Antibody Fv substitutions against an archaeal Lrp/AsnC family transcriptional regulator

Target, the Lrp/AsnC family transcriptional regulator: MAAIDEHDSVATAIVLISTKPGFEKSISETLSEMSEVVESMVLFGEYDAYCKIVMPDFTSLSSFILHKIRTIDGVISTTTLTAAASHQ

Starting Fv, numbered sequentially along each chain: VH: QVQLVQSGAEVKKPGASVKVSCKGSGYDFTLSLIHWVRQAPGQRLEWIGEILVLFRRAKYNQKFKGRVTLTVDISASTAYMELSSLRSEDTAVYYCARVRWGPSFNAPMDIWGQGTLVTVSS VL: DVVMTQSPLSLPVTPGEPASISCRSSQSVTDSLGLSYLNWYLQKPGQSPQLLIYGASNRDSGVPDRFSGSGSGTDFTLKISRVEAEDVGVYYCMQNYHKPYTFGQGTKVEIK

A model of the two together, with the target as the first chain:
């Protein structure tokens, strides 16, 4: 194995999702099939679903949300909460 | 040079298990997913599943749910596919393939292993 | 599962002439932003598949420019502007938008 490269800590985000009525189950199923989605659930209240995603950097994270999450049929909007730096 | 090298051909009896290895070299193995695809004689390619290497998170084609397990050994830059309860219709060439883990949302299987023939016969 | 249907399944060609392969999906494999999740692979005799085109129209590094891809939604085409002897093999389209990912039946291109 070559020397460990210098890539930084993994970019992590919590994505809160608003859906069209009746799309909650299909969106949840689609999210559950993505390896980059480490956690997801249907919610009650202001948002209809939640997922936690991991990507190798913030550029990749932004691209994934835009092209893989926001494009799911029935997704109205997303609100992204990115992880802060880790603590000891 | 970027490559994936698979373990050799296997002959198995029905009901047995097989574990195929796939060793990556020439790139950062942790910045990838490893996909598994099979091709039975005269048949189209069939996607088995994928594993996100860094997190060891696997997703499976539901057709194989309960019979297939994907794992990785990051220190050895090696992915594994284990298929259990083998049947004659599992006779196929099994391929591993790399998908880059990065900003490309439609990233393809861009590097393939050479394939591993698994023959299931009584 | 998304069904991928290729046409034709067998394509005998004369070297130097064009070839065209169609791929149709049972559901759209193009997202709402217009990005397509459609790939083309060539499997030469006795070899593993090799990537030709990804994202419907992007040639992989090292793939000759005689290969081009087009299409969106459910209807896609691979074109070879002038077939060469080294282009023989089975061509597969593949979608990576809906899990499980699925491949077409293959189109066997051979010299007549």
């Amino acid at each position: 194995m070559a020397a460990i490269d210098e890539h930084d800590s993994v970019a992590t985000a919590i994505v809160l999702i608003s859906t069209k009525p009746g799309f909650e189950k299909s969106i949840s199923e689609t999210l559950s099939e993505m390896s980059e989605v480490v956690e997801s659930m249907v919610l009650f209240g202001e948002y209809d679903a939640y997922c936690k995603i991991v990507m190798p950097d913030f550029t990749s994270l932004s691209s994934f949300i835009l092209h893989k999450i926001r494009t799911i049929d029935g997704v109205i909007s997303t609100t992204t909460l990115t992880a802060a730096a880790s603590h000891q | 040079q970027v490559q994936l090298v698979q373990s050799g051909a296997e002959v198995k009896k029905p009901g047995a298990s097989v574990k195929v290895s796939c060793k990556g070299s020439g790139y950062d193995f942790t910045l990838s997913l490893i996909h598994w695809v099979r091709q039975a004689p005269g048949q189209r390619l069939e996607w088995i599943g994928e594993i996100l290497v860094l997190f060891r998170r696997a997703k499976y084609n539901q057709k194989f749910k309960g019979r297939v397990t994907l794992t990785v050994d990051i220190s050895a830059s090696t992915a594994y596919m284990e298929l259990s309860s083998l049947r004659s219709e599992d006779t196929a060439v099994y391929y591993c393939a790399r998908v880059r883990w990065g900003p490309s949302f439609n990233a393809p299987m861009d590097i393939w292993g050479q394939g591993t023939l698994v023959t299931v016969s009584s | 599962d998304v069904v991928m249907t290729q046409s034709p399944l067998s394509l005998p060609v004369t070297p130097g002439e064009p070839a065209s392969i169609s791929c149709r999906s049972s559901q759209s494999v193009t997202d709402s932003l217009g990005l397509s999740y459609l790939n083309w692979y060539l499997q030469k005799p006795g070899q593993s598949p090799q990537l030709l085109i990804y994202g419907a129209s992007n040639r992989d590094s090292g793939v000759p420019d005689r290969f081009s891809g087009s299409g969106s939604g459910t209807d896609f085409t691979l074109k070879i502007s002038r077939v060469e002897a080294e282009d023989v093999g089975v061509y597969y389209c593949m979608q990576n938008y809906h899990k499980p990912y699925t491949f077409g039946q293959g189109t066997k291109v051979e010299i007549k």

All structures here are computed models, and the binding outcomes drawn from them are predictions, not measurements.

1. Claim: the VH L33T + R57W mutant and the starting design, the first incumbent, bind about equally. True or false? Result: False; predicted binding is far worse. In CDR-H1, Leu33 only grazes target Ser35, while Arg57 in CDR-H2 hydrogen-bonds to the backbone of target Ser35 and Val37 and rests against Val38. The mutant cannot be placed reliably. The bulky tryptophan may fit poorly, but neither substitution is tested alone.

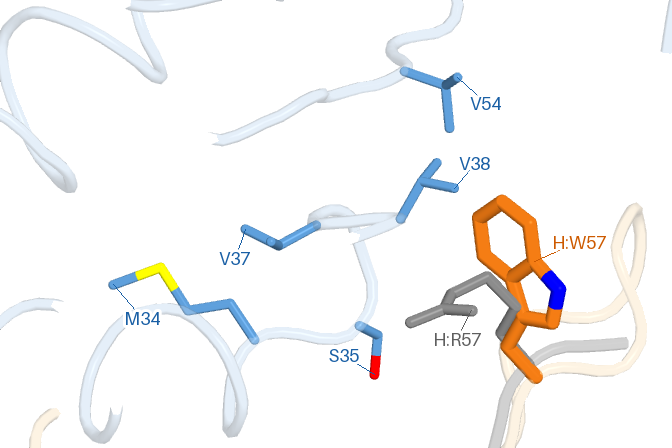
VH R57W near target Ser35, Val37 and Val38, with the old side chain gray, the new one orange and target residues blue. The close-ups each come from a single predicted structure, whose polar contacts are dashed; the text goes by what most predictions agree on, which may be fewer bonds.

2. How does VH W101F + VL K99Y look for binding? Result: Poor; modelled binding deteriorates sharply. VH Trp101 in CDR-H3 covers target Val10, Val54, Met55 and Pro56, and VL Lys99 in CDR-L3 hydrogen-bonds to the backbone of target Glu33. No dependable pose emerges. A smaller ring may cover that hydrophobic patch less well, and tyrosine may not replace the lysine's bond.

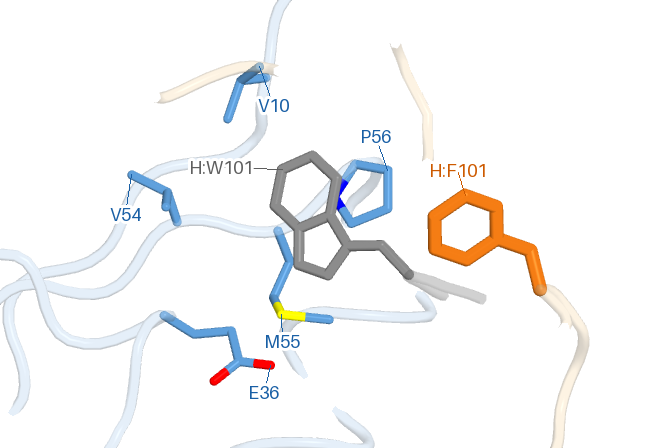
VH W101F, overlaid on the incumbent's pose, near target Val10, Val54, Met55 and Pro56.

3. What is the effect of VH F105G + VL Y37K on binding? Result: Strongly negative, as modelled. VH Phe105 in CDR-H3 lies against the helical target residues His67 and Lys68, and VL Tyr37 in CDR-L1 also meets Lys68. The mutant's placement is uncertain, but losing both rings and bringing a positive charge near a lysine are plausible costs.

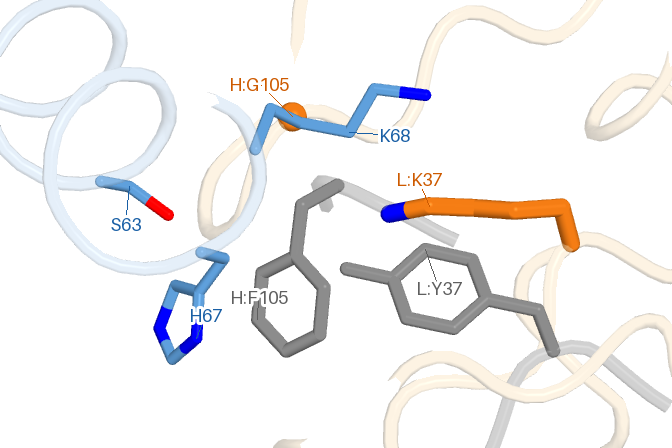
VH F105G + VL Y37K near target Ser63, His67 and Lys68.

4. Is VH E50I + VL Y37F a neutral change for binding? Result: No, it is predicted to be highly detrimental. VH Glu50 in CDR-H2 hydrogen-bonds to target Ser35, which an isoleucine side chain cannot do. VL Phe37 keeps the ring that meets target Lys68 in the incumbent but lacks the hydroxyl. Either loss could matter, and there is no trustworthy pose to consult.

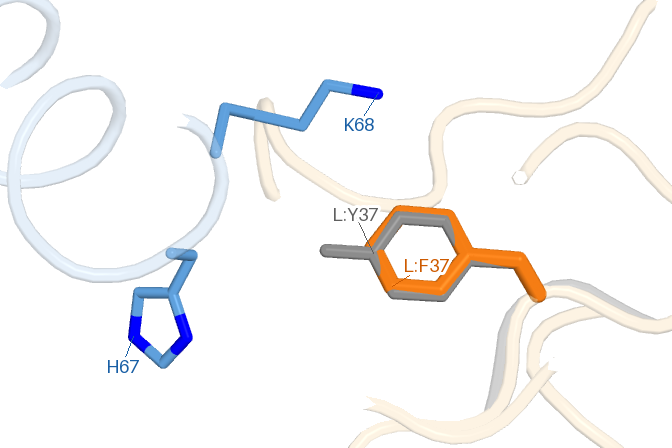
VL Y37F, overlaid on the incumbent's pose, near target His67 and Lys68.

5. Claim: VH E50N + F105S binds about as well as the incumbent. True or false? Result: False; it is expected to bind far worse. Asparagine shortens and neutralizes the partner of target Ser35, and serine offers little surface to target His67 and Lys68. Both contacts may suffer, though the mutant's binding mode is unresolved.

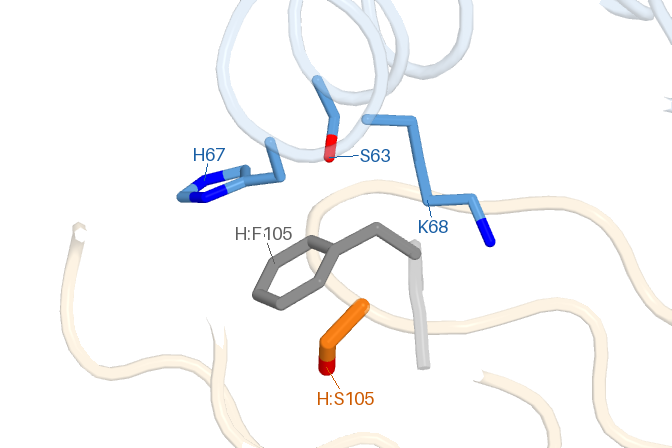
VH F105S near target Ser63, His67 and Lys68.

6. How does VH L52Y + R57Y look for binding? Result: Poor; computed binding falls steeply. In the incumbent, both CDR-H2 residues meet the target loop at Ser35, Leu52 by packing and Arg57 by a hydrogen bond. Two rings together may crowd this loop, but the pose is unreliable and neither tyrosine can be blamed individually.

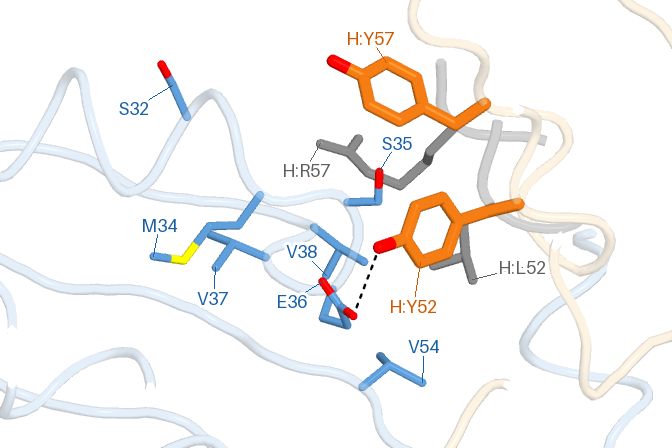
VH L52Y + R57Y near target Ser35, Glu36, Val37 and Val38.

7. What is the effect of VH L52I + VL S32N on binding? Result: Negative, with a large predicted loss. VH Leu52 sits against target Ser35, while VL Ser32 in CDR-L1 merely brushes target Thr71. The mutant has no convincing pose, and these contacts do not explain why such mild substitutions cost so much.

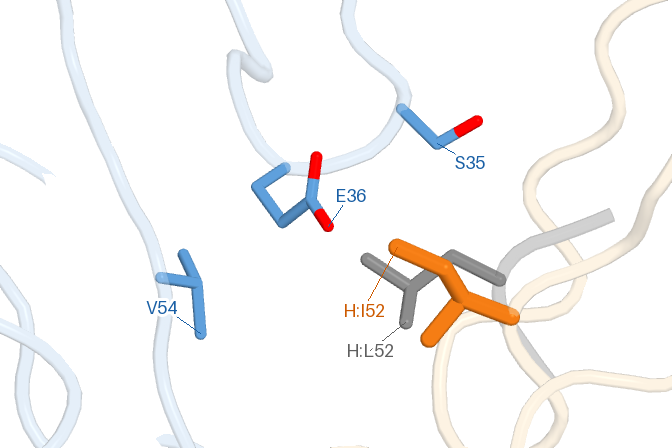
VH L52I near target Ser35, Glu36 and Val54.

8. Is VH D28G + VL Y37W neutral for binding? Result: No, it is very detrimental in the model. VH Asp28 in CDR-H1 has no lasting target contact, whereas VL Tyr37 leans on target Lys68. Tryptophan may be too large there, or glycine may loosen CDR-H1; the mutant's placement is too uncertain to tell.

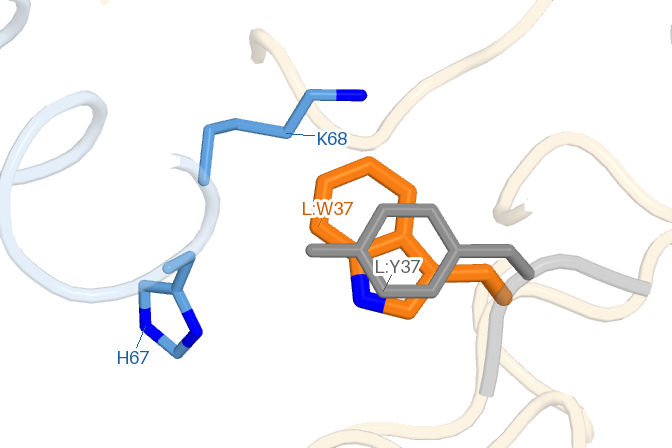
VL Y37W near target His67 and Lys68.

9. Claim: VH T30L + W101V and the incumbent bind about equally. True or false? Result: False; modelled binding is much weaker, with no settled pose. Thr30 in CDR-H1 makes no consistent target contact, so suspicion falls on VH Val101, which is probably too short to span target Val10, Val54, Met55 and Pro56 as tryptophan does.

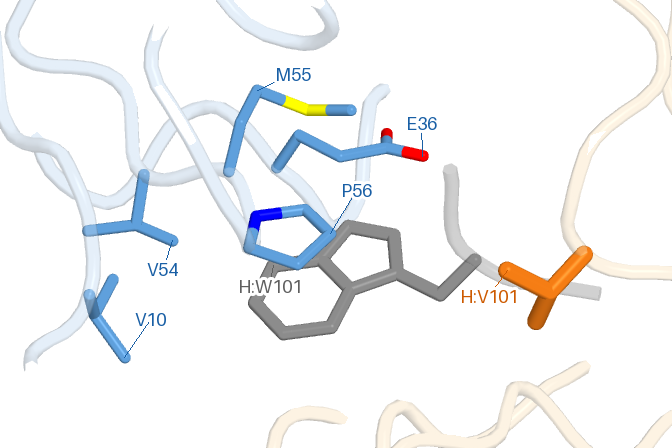
VH W101V, overlaid on the incumbent's pose, near target Val10, Val54, Met55 and Pro56.

10. How does VH G102Y + VL N96V look for binding? Result: Unremarkable; predicted binding is about unchanged, and the incumbent stays. Gly102 in CDR-H3 only skims the target, whereas Tyr102 rests on target Pro56. Meanwhile, VL position 96 in CDR-L3 loses its faint touch on target Lys68, and VH Pro103 stops packing against target Ser60. The gain and losses may cancel.

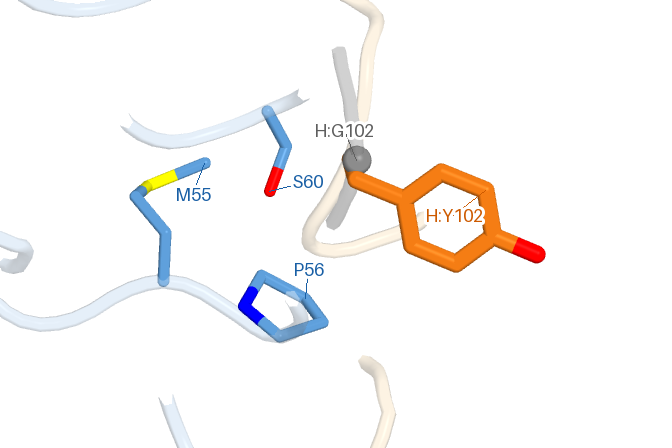
VH G102Y near target Met55, Pro56 and Ser60.

11. What is the effect of VH W101P + F105M on binding? Result: Strongly negative, by prediction. CDR-H3 gives up two aromatic contacts, one on the hydrophobic patch around target Met55 and one on target His67 and Lys68. No reliable complex emerges. Proline seems unlikely to replace tryptophan's broad face, and methionine's share of the loss is unknown.

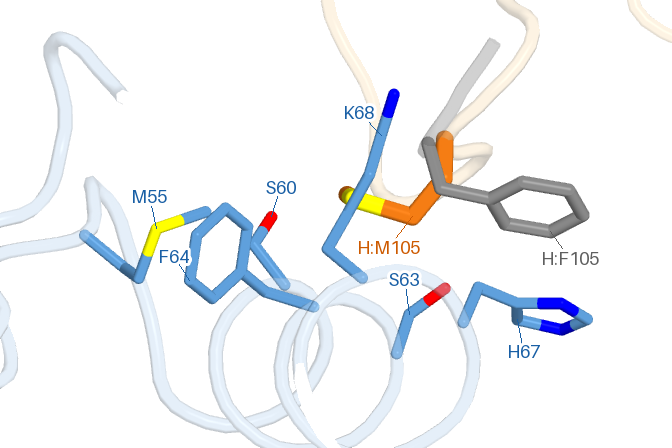
VH F105M near target Ser63, Phe64, His67 and Lys68.

12. Is VH R57E + K59L neutral for binding? Result: No, the computed effect is severely detrimental. Lys59 in CDR-H2 hydrogen-bonds to the backbone of target Ser32 and lies along Glu33, Met34 and Ser35, while VH Arg57 bonds to nearby target backbone. Neither new side chain can donate such bonds, and this acidic stretch may repel glutamate, although the pose is undetermined.

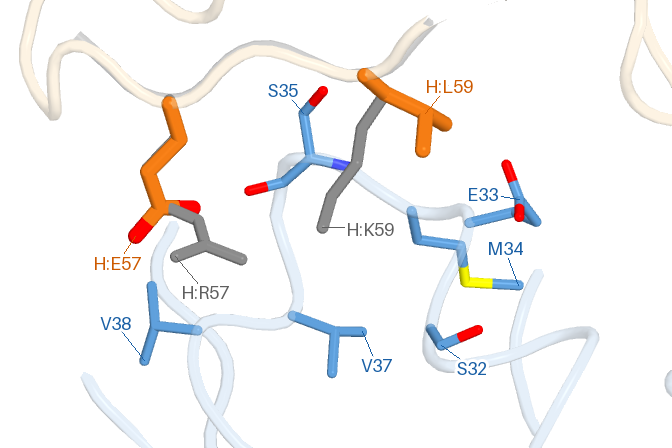
VH R57E + K59L, overlaid on the incumbent's pose, near target Ser32, Glu33, Ser35 and Val37.

13. Claim: VH G102W + F105P binds about as well as the incumbent. True or false? Result: False; it is predicted to bind better and becomes the incumbent. Where glycine hardly reaches the target, VH Trp102 contacts its Met55, Pro56, Ser60, Ser63, Phe64 and Lys68. VH Pro105 still meets target His67 and adds a hydrogen bond from its backbone to Lys68. VH Trp101 picks up target Glu36, while VH Pro103 and VL Tyr37 lose packing against target Ser60 and Lys68, respectively. Either substitution could supply the benefit.

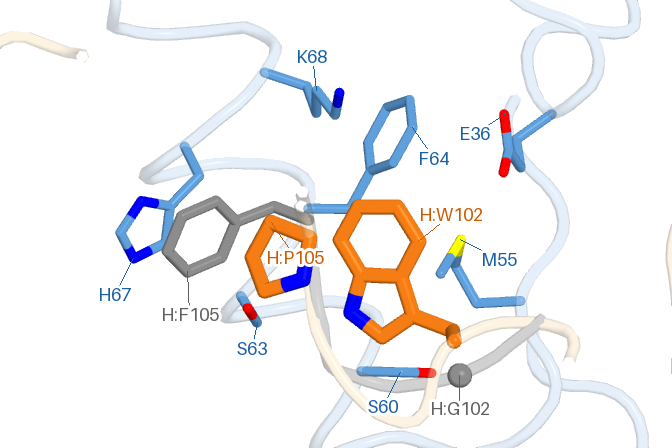
VH G102W + F105P near target Met55, Ser60, Phe64, His67 and Lys68.

14. How does VH K59S + VL Y97T look for binding? Result: Poor; expected binding drops greatly. VH Lys59 bonds to the backbone of target Ser32 and lies against Glu33 and Ser35, but Ser59 manages only a bond to the Glu33 backbone. VL position 97 in CDR-L3 shifts its glancing contact from target Thr71 to Lys68. VH Trp102 also loses target Met55, Phe64 and Lys68. Lysine's reach may help seat the wider interface.

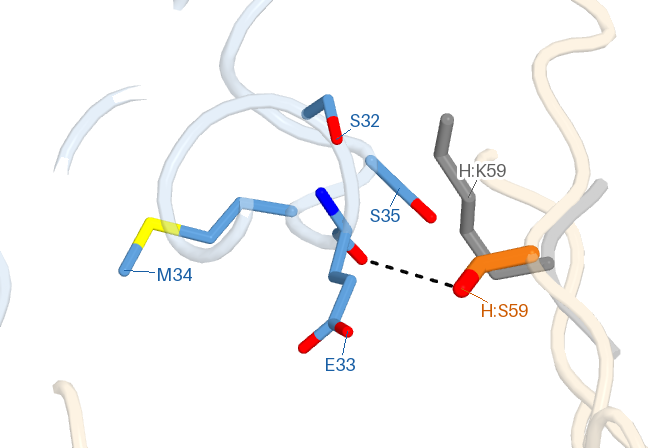
VH K59S near target Ser32, Glu33, Met34 and Ser35.

15. What is the effect of VH W102T + VL Y37Q on binding? Result: Negative, by a wide predicted margin, with no credible pose. Threonine replaces the ring lying between target Met55 and Lys68, and glutamine replaces a tyrosine that lightly touches target His67 and Lys68. Lost packing need not be the cause: branched threonine could distort CDR-H3, or VL Tyr37 could matter as a support for neighbouring loops.

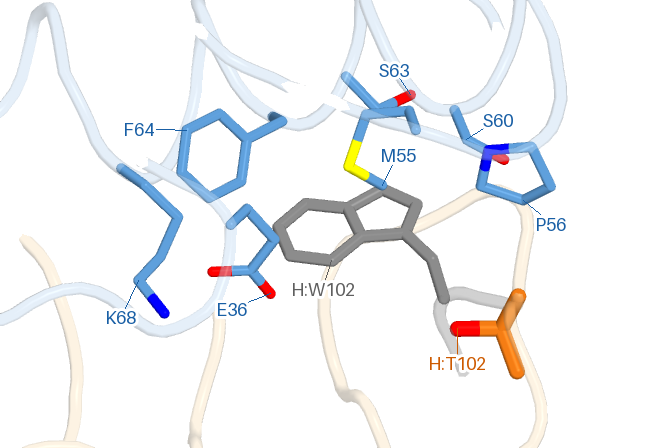
VH W102T near target Met55, Pro56, Phe64 and Lys68.

16. Is VH R57Y + W102G neutral for binding? Result: No, it is beneficial in the model, and this mutant becomes the incumbent, retaining VH Pro105. VH Tyr57 keeps the contact with target Val38 without arginine's hydrogen bonds, and VH Gly102 again only skims the surface. VH Lys59 gains target Met34, and VH Glu50 settles against target Ser35 but nears the like-charged Glu36. VH Trp101 loses target Glu36, and VH Pro105 loses its bond to target Lys68. These contacts do not readily explain the gain, but neither VH Arg57 nor Trp102 appears essential.

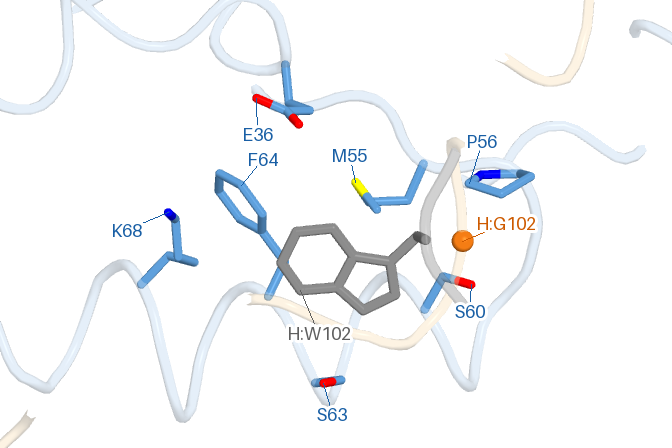
VH W102G near target Met55, Pro56, Ser60 and Phe64.

17. Claim: VH T30R + W101Q and the incumbent bind about equally. True or false? Result: False; computed binding is far worse. VH position 30 still has no steady partner, and VH Gln101 loses tryptophan's hold on target Val54, Met55 and Pro56. The pose shifts, with VH Leu54 moving from target His7 to Val10 and VH Leu33 replacing Leu52 against target Ser35. A polar amide probably cannot anchor the Fv on this hydrophobic patch.

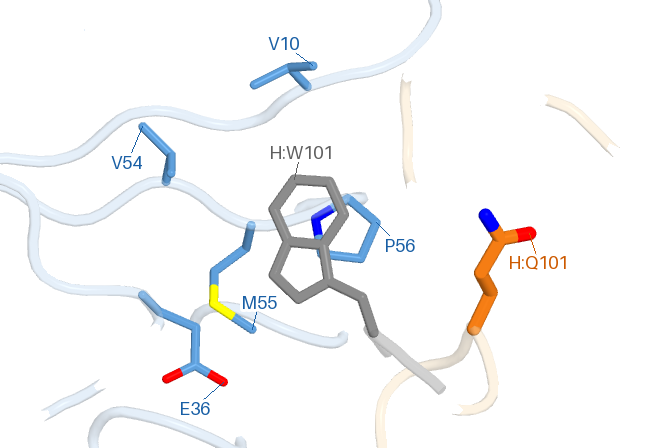
VH W101Q near target Val10, Val54, Met55 and Pro56.

18. How does VH L54K + Y57L look for binding? Result: Promising; predicted binding improves, and both substitutions are kept. In CDR-H2, Lys54 trades leucine's contact with target His7 for a salt bridge to the helical Asp8, while Leu57 preserves the packing against target Val38. VH Lys59 gains a bond to the backbone of target Val37, and target Glu36 regains VH Trp101 and is no longer close to VH Glu50. VH Leu52 and Lys59 stop packing against target Ser35. Better charge pairing may explain the gain, though the two substitutions cannot be separated.

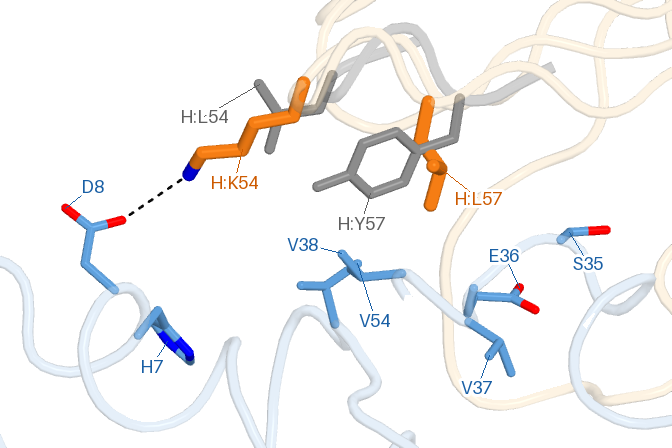
VH L54K + Y57L near target His7, Asp8, Val37 and Val38.

The best design overall is mutant 18, which differs from the start by VH L54K + R57L + F105P and is predicted to bind far better.

Its sequence: VH: QVQLVQSGAEVKKPGASVKVSCKGSGYDFTLSLIHWVRQAPGQRLEWIGEILVKFRLAKYNQKFKGRVTLTVDISASTAYMELSSLRSEDTAVYYCARVRWGPSPNAPMDIWGQGTLVTVSS VL: DVVMTQSPLSLPVTPGEPASISCRSSQSVTDSLGLSYLNWYLQKPGQSPQLLIYGASNRDSGVPDRFSGSGSGTDFTLKISRVEAEDVGVYYCMQNYHKPYTFGQGTKVEIK

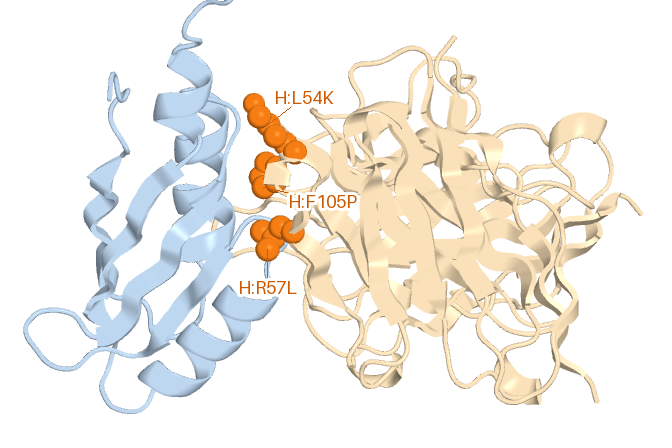
The whole final complex, with the target pale blue, the binder pale orange and side chains that differ from the start as orange spheres.

What does this target want from a binder? The predictions favor tryptophan at VH 101, spread over target Val54, Met55 and Pro56. Along the target stretch from Ser32 to Val37, they favor polar side chains with reach: VH Glu50 for Ser35, and VH Lys59 and VL Lys99 for the backbone. The best combination also has a positive charge at VH 54 facing target Asp8, and hydrophobic VH Phe55 and Leu57 on the target strand residues Val54 and Val38.

On the target helix, compact CDR-H3 residues suffice in the final model. VH Gly102 and Pro103 bond through their backbones to target Ser60 and Ser63, and VH Pro105 rests on target His67 and Lys68. VL Asp31 hydrogen-bonds to that histidine, while VL Leu33, Leu35 and Tyr37 cover target Leu66 through Lys68.

Because substitutions come in pairs, individual preferences remain inferences. The predictions argue most consistently against smaller or polar residues at VH 101, and also against shortening VH Lys59 or replacing VH Glu50, VH Leu52 or VL Tyr37.